Interviewer: The antibody Fv covers a helical surface of the Chitinivorax anti-anti-sigma factor, where a hydrophobic patch lies among charged side chains.

The target is: MQIRTERSDRKMKLILAGYFTFDAYREFKNQYTPLLESGDFSELEIDLGQVEYLDSSALGMLLLLRERMDNKPVVLSNAQGTVKQVLEVANFHHLFTMR

The starting Fv is: VH: EVQLVQSGAEVKKPGASVKVSCKASGYNILLYSTYWVRQAPGQGLEWIGEIVALIGFTNFNEKFKSRATLTVDTSTSTAYLELSSLRSEDTAVYYCARDGLTYYWGQGTLVTVSS VL: DIQMTQSPSSLSASVGDRVTITCKASQNIYEVLAWFQQKPGKAPKGLIRSASKLISGVPSRFSGSGSGTDFTLTISSLQPEDFATYYCQQSLYDPVTFGQGTKVEIK

Co-folded model of the target and the binder:
């Protein structure tokens, strides 16, 4: 999985591409942790538009991120096809802002 | 109140294994990384590894990777470190800790390895 | 592996002194640094997270600063109960690594 970070003032965006599975955990955590620790942002967006597949480990990683965000909003954006269906079945629209 | 309570001191011979328990209360152990750290007598802190039970993730300091096993029993909210092929250099206090916004540490478990 | 180098390895100071301990990371860890206090026979206790954020219940005489590779723990007015060894820790990159420790002794 590839991750690209976009930063603008107080908004942070991680653009994920490829397979969001167990093997991505360390890279995903390492990309978002510095953003959280800086403390100078208002929201974090996870762009799923280029994610081809995600599994239960990816759902867990998103839940772990939400816990780390301590009430700051996490946005899941651009989910397509099967990825969108998995998020809906897991009721993630109750836990995250989805758009 | 978050608490981590570890099992009692152990004395082992070289070549044996030890299994240290860490019972968590006040939070959901699935949702946090549990770290294991040791401290040999008179020495600094050394990270052994971590486990994130929700995703089945384990990660180890390469020094311990071949001998260490980390598990979590969610029904008892208990994390375990098992260290095999013990040597005298493994004599240390072993700590569990919860990673997060506030660091919580167990009280430590002395493991003594002597011939 | 990211090496964390503390300076000094030990120091002696009097009650009321300002004590400064430094920690240098071998590469950029942003603000992902914690400080811990450990007294003999006890588990480590968290003091500072995120380089500068004081953990709840920790006296305000403790403060942390820095980012990137260079970090500082300061005790503004040393108290008798501050005799301990202090450790920095980075947790951004695996393996998690600690500094070698700084022992603070009175006199």
């Amino acid at each position: 999985m590839q991750i690209r970070t976009e930063r603008s003032d107080r908004k942070m965006k991680l653009i994920l591409a490829g397979y969001f599975t167990f093997d991505a955990y360390r890279e995903f955590k390492n990309q978002y942790t510095p953003l959280l620790e800086s403390g100078d942002f208002s929201e974090l967006e996870i762009d799923l538009g280029q994610v081809e597949y995600l599994d239960s480990s990816a759902l867990g990683m998103l839940l772990l991120l939400r816990e780390r965000m301590d009430n700051k909003p996490v946005v899941l954006s651009n989910a397509q096809g099967t990825v969108k269906q998995v998020l809906e079945v897991a009721n993630f629209h109750h836990l995250f802002t989805m758009r | 109140e978050v608490q981590l309570v570890q099992s009692g001191a152990e004395v082992k011979k070289p070549g044996a294994s030890v299994k240290v328990s860490c019972k968590a209360s006040g939070y959901n152990i699935l949702l946090y990384s549990t770290y294991w750290v040791r401290q040999a007598p008179g020495q600094g802190l050394e990270w052994i590894g971590e486990i994130v039970a929700l995703i089945g993730f384990t990660n180890f300091n390469e020094k311990f990777k071949s001998r260490a096993t980390l598990t979590v029993d969610t029904s008892t909210s208990t994390a375990y470190l098992e260290l095999s092929s013990l040597r005298s250099e493994d004599t240390a206090v072993y700590y569990c800790a919860r990673d997060g916004l506030t660091y919580y540490w167990g009280q430590g478990t002395l493991v003594t390895v002597s011939s | 592996d990211i090496q964390m180098t503390q300076s000094p390895s030990s120091l002696s100071a009097s009650v009321g002194d300002r004590v400064t301990i430094t920690c240098k990371a071998s590469q950029n860890i942003y603000e992902v640094l914690a400080w811990f206090q450990q007294k003999p026979g006890k588990a480590p206790k968290g003091l500072i997270r995120s380089a500068s954020k004081l953990i709840s219940g920790v006296p305000s005489r403790f403060s942390g600063s820095g980012s990137g590779t260079d970090f500082t723990l300061t005790i503004s007015s040393l108290q008798p109960e501050d005799f301990a060894t202090y450790y920095c820790q980075q947790s951004l990159y695996d393996p998690v690594t600690f500094g070698q420790g700084t022992k603070v002794e009175i006199k």

How do they meet?

Designer: All structures and effects here are model predictions, untested by experiment. Numbering each chain sequentially, heavy-chain CDR-H2 covers target F22, Y25, G60, L63 and L64, while the light-chain loops lie over target T33, P34 and E37.

Interviewer: What does heavy-chain G56E/F57L do?

Designer: Predicted binding is reduced. L57 still touches target F22 and Y25, but E56 finds no steady partner, and heavy-chain I55 loses target L64. The starting design remains the incumbent.

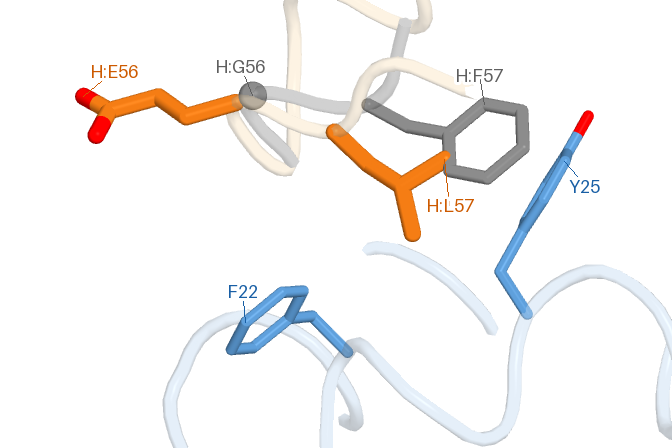
Heavy-chain G56E/F57L beside target F22 and Y25, with old side chains gray, new ones orange and target residues blue. Here and below, any dashes link polar atoms that lie close in one sampled model; the text counts only contacts that most of the models share.

Interviewer: And heavy-chain Y32R/G56S?

Designer: This variant is predicted to bind much more tightly and becomes the incumbent. In CDR-H1, a hydrogen bond to target E67 becomes a salt bridge, while position 56 still only grazes target F22. Charge pairing is a plausible cause, though neither mutation is isolated.

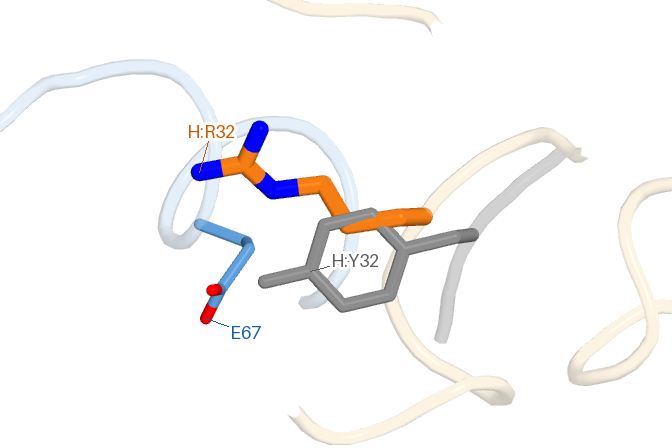
Heavy-chain Y32R beside target E67.

Interviewer: What about light-chain Y30F/L92N?

Designer: It gives a large predicted loss. F30 keeps target P34, but in CDR-L3, N92 only brushes target T33 and P34, where leucine sits snugly. That spot may prefer a nonpolar partner.

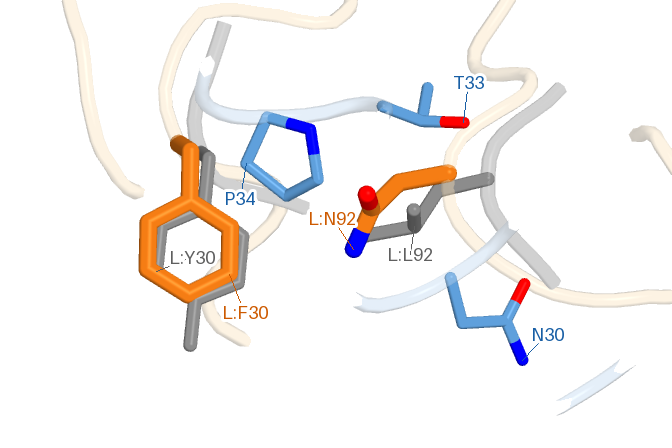
Light-chain Y30F/L92N near target N30, T33 and P34.

Interviewer: How does light-chain Y30L/S50H fare?

Designer: The calculation strongly disfavors it. L30 retains target P34, and H50 trades serine's hydrogen bond to target E37 for bonds to the E37 and S38 backbone. Light-chain V32 gains target P34, but both V32 and L92 lose target T33, suggesting that the neighboring loops shift.

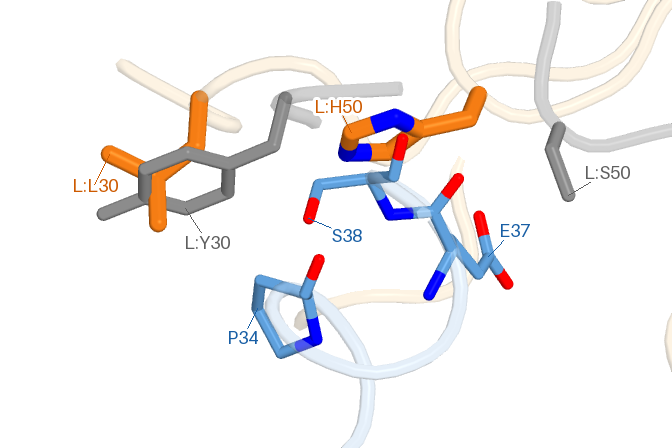
Light-chain Y30L/S50H with target P34, E37 and S38.

Interviewer: Heavy-chain L54I/I55E with light-chain Y30F?

Designer: Predicted binding is sharply reduced, and no reliable pose emerges. In the incumbent, heavy-chain L54 and I55 cover target Y25, S57, G60, L63 and L64. Burying a glutamate on that largely nonpolar surface is probably costly.

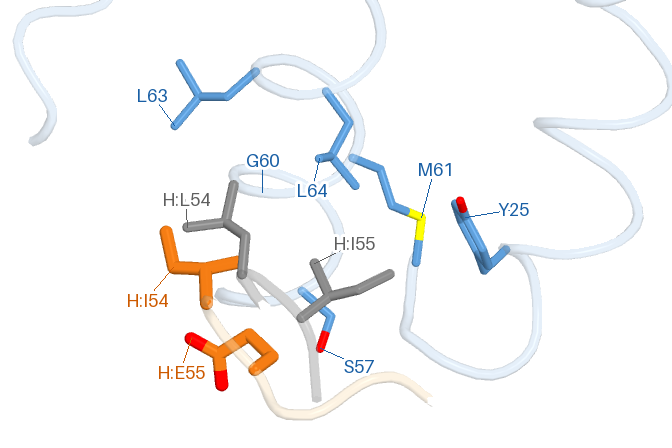
Heavy-chain L54I/I55E laid onto the incumbent's pose, near target Y25, G60, L63 and L64.

Interviewer: What happens with heavy-chain L30F/E50M?

Designer: It is predicted to bind more weakly. Neither new side chain holds a steady contact, and uncharged methionine cannot replace the E50 salt bridge to target K29. Light-chain D94 also loses its bridge to target R26, and heavy-chain R32 approaches the like-charged target R68.

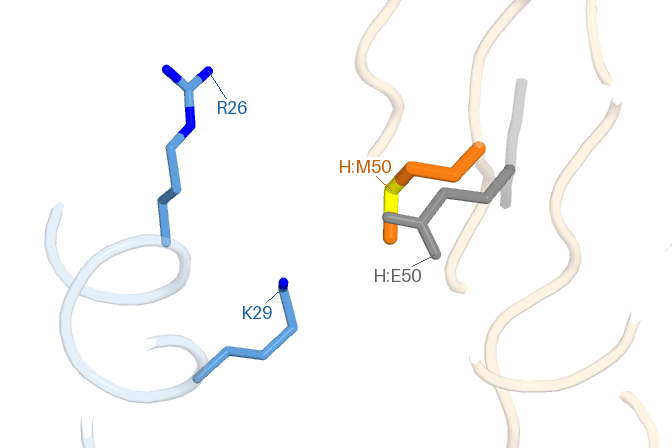
Heavy-chain E50M near target R26 and K29.

Interviewer: And heavy-chain I55L/N59K with light-chain K53G?

Designer: That is computed to be highly unfavorable. The pose is uncertain, so explanations are tentative: leucine may fit the isoleucine site poorly, and K59 may bring positive charge near target R26. The original light-chain K53 makes only glancing contact.

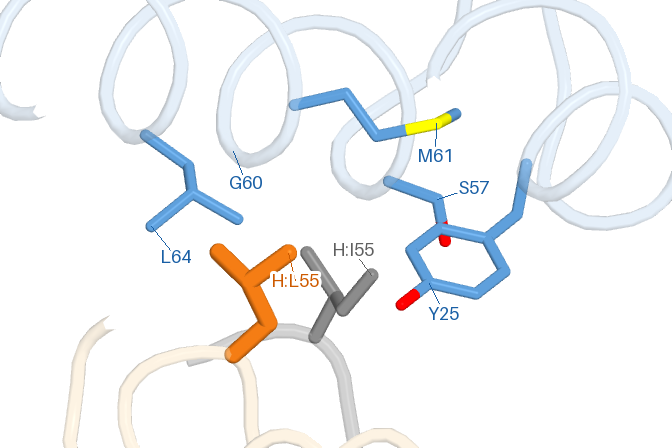
Heavy-chain I55L among target Y25, S57, G60 and L64.

Interviewer: Heavy-chain L54N with light-chain V32E?

Designer: The predicted loss is large, with no dependable placement. N54 puts a polar group where leucine meets target L63 and L64, and E32 puts an acid where valine meets target E37. Either mismatch could be responsible.

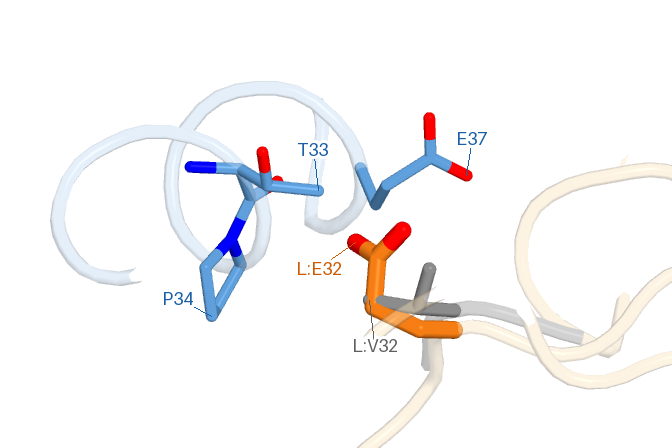
Light-chain V32E laid onto the incumbent's pose, beside target T33, P34 and E37.

Interviewer: What of heavy-chain R32A/F57Q with light-chain L92S?

Designer: This variant is predicted to bind far more weakly, and its pose is unresolved. It removes the charge paired with target E67, the ring against target F22, Y25 and R26, and the leucine over target T33 and P34. Their shares cannot be separated.

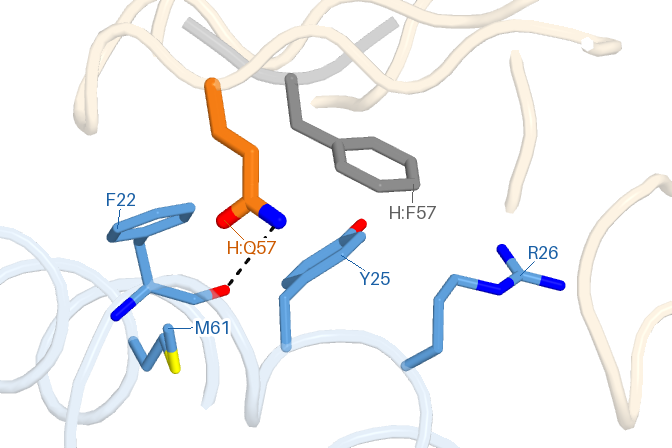
Heavy-chain F57Q near target F22, Y25 and R26.

Interviewer: How about heavy-chain V52M/F57N/D99E?

Designer: It is disfavored by the calculation. M52 adds target Y25 to its L64 contact, and E99 in CDR-H3 forms salt bridges with target K29 and R68. However, N57 keeps only target Y25, giving up F22 and R26. Losing the ring may outweigh the additions.

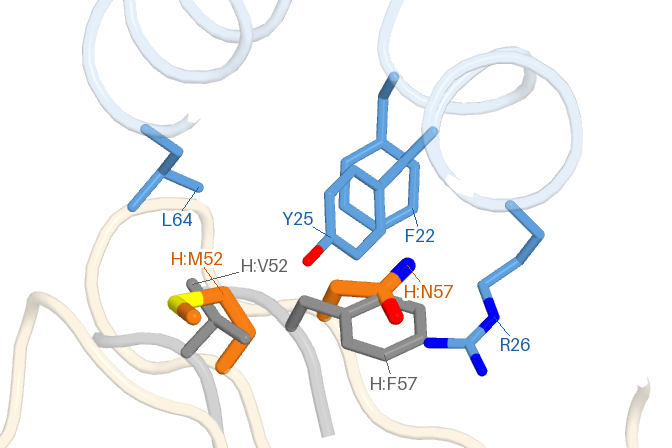
Heavy-chain V52M/F57N with target F22, Y25, R26 and L64.

Interviewer: Heavy-chain R32H/S56N with light-chain E31D?

Designer: Predicted binding is greatly reduced. Histidine, shorter and mostly neutral, loses the bridge to target E67, and heavy-chain F57 slips off target R26. The other two mutated positions touch only lightly before and after, though they may contribute.

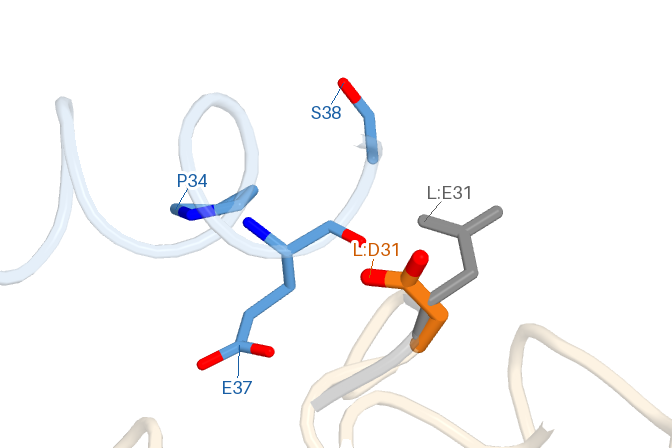
Light-chain E31D near target P34, E37 and S38.

Interviewer: And heavy-chain I55T with light-chain V32P?

Designer: The pair is computed to be very unfavorable and yields no trustworthy pose. Threonine offers less nonpolar surface to target Y25 and L64, while proline may distort CDR-L1 where valine rests on target T33 and E37.

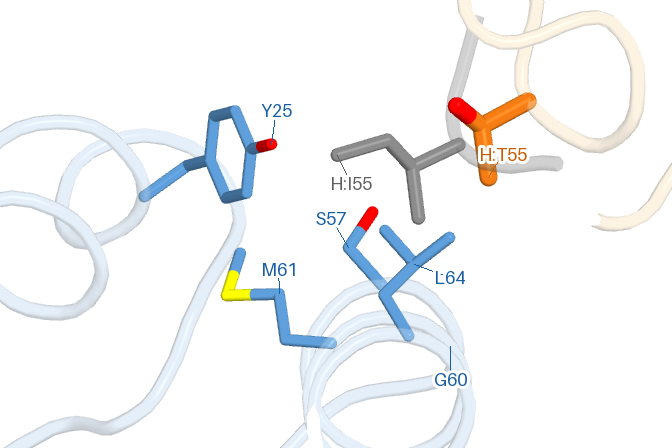
Heavy-chain I55T laid onto the incumbent's pose, near target Y25, S57, G60 and L64.

Interviewer: What does heavy-chain L31G/L54M give?

Designer: A steep predicted loss, with the binding geometry in doubt. Glycine removes the side chain lying against target E67 and may loosen CDR-H1. Methionine stays hydrophobic but may not reproduce leucine's fit over target G60, L63 and L64.

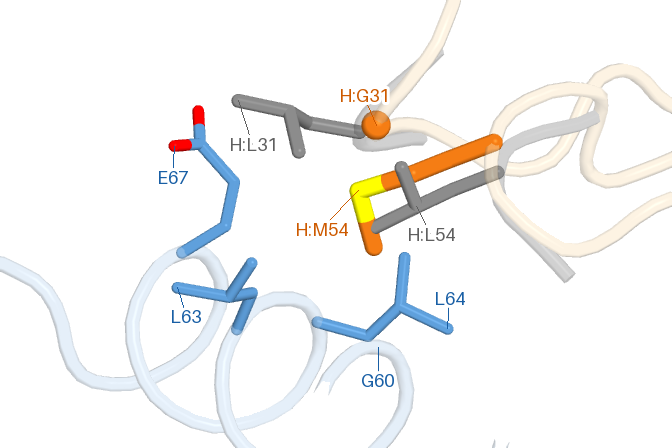
Heavy-chain L31G/L54M laid onto the incumbent's pose, beside target G60, L63, L64 and E67.

Interviewer: Heavy-chain R32Y/V52I/F57Y?

Designer: Predicted binding is essentially unchanged, so the incumbent stays. The bridge to target E67 reverts to a hydrogen bond, I52 gains target Y25, and Y57 contacts target F22 and Y25 but not R26. Gains may offset losses, or arginine may matter less than it seemed.

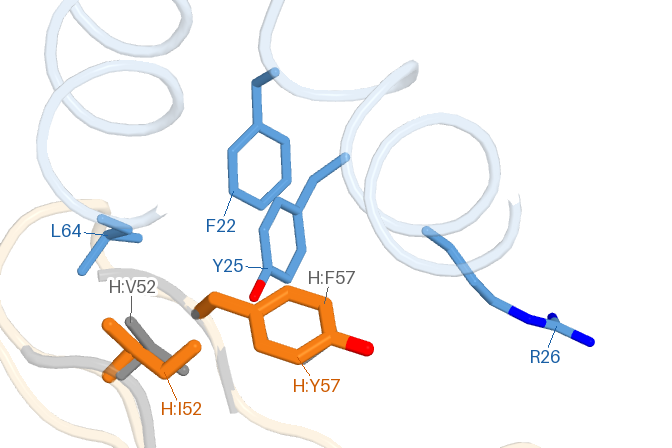
Heavy-chain V52I/F57Y with target F22, Y25, R26 and L64.

Interviewer: And heavy-chain F57Y/D99E/Y103Q?

Designer: Predicted binding is improved, making this the incumbent. Y57 keeps the ring contacts with target F22, Y25 and R26 and adds a hydrogen bond to R26. Where aspartate merely skims target R68, the longer E99 forms a salt bridge with target K29. Position 103 has no stable contact either way. The new polar bonds plausibly help, but no single mutation can be credited.

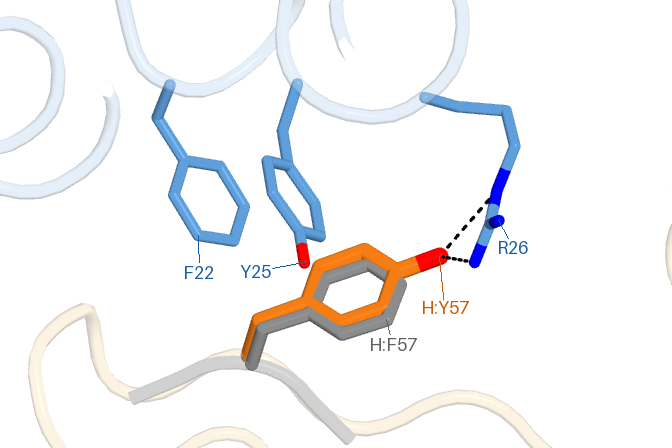
Heavy-chain F57Y beside target F22, Y25 and R26.

Interviewer: What about heavy-chain L30V with light-chain V32L?

Designer: It is predicted to bind much more weakly. Heavy-chain position 30 still just grazes target L64. Light-chain L32 contacts target P34 instead of T33 and E37, while light-chain Y30 loses target P34 and L92 loses target T33. The larger side chain may crowd its neighbors.

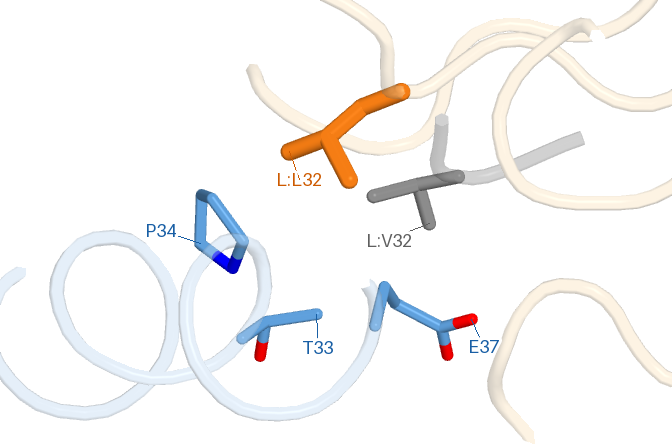
Light-chain V32L near target T33, P34 and E37.

Interviewer: Which design comes out best overall?

Designer: The one carrying heavy-chain Y32R/G56S/F57Y/D99E/Y103Q, with no light-chain mutations. It has a confidently modelled interface and is predicted to bind much more tightly than the start.

Its sequence is: VH: EVQLVQSGAEVKKPGASVKVSCKASGYNILLRSTYWVRQAPGQGLEWIGEIVALISYTNFNEKFKSRATLTVDTSTSTAYLELSSLRSEDTAVYYCAREGLTQYWGQGTLVTVSS VL: DIQMTQSPSSLSASVGDRVTITCKASQNIYEVLAWFQQKPGKAPKGLIRSASKLISGVPSRFSGSGSGTDFTLTISSLQPEDFATYYCQQSLYDPVTFGQGTKVEIK

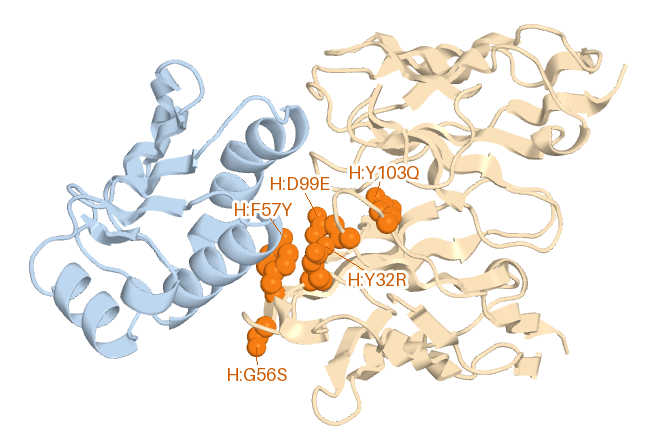
The final complex, with the target pale blue, the binder pale orange and side chains that differ from the start as orange spheres.

Interviewer: So what does this target want from a binder?

Designer: The predictions favor a hydrophobic center bordered by complementary charges. Heavy-chain V52, L54 and I55 cover the patch around target Y25, G60 and L64. An aromatic ring at heavy-chain 57 covers target F22 and Y25, and tyrosine there can also hydrogen-bond to target R26. Around them, heavy-chain R32 pairs with target E67, although tyrosine is tolerated in one combination. Acids at heavy-chain 50 and 99 and light-chain 94 meet target R26 and K29.

Over target T33, P34 and E37, the calculation prefers the original light-chain set: aromatic Y30, compact V32, small polar S50 and nonpolar L92.

It disfavors variants that make heavy-chain 54 or 55 polar or even reshape them, remove the ring at heavy-chain 57, or enlarge light-chain 32 or 50. Because every variant combines mutations, these preferences for individual positions remain inferences.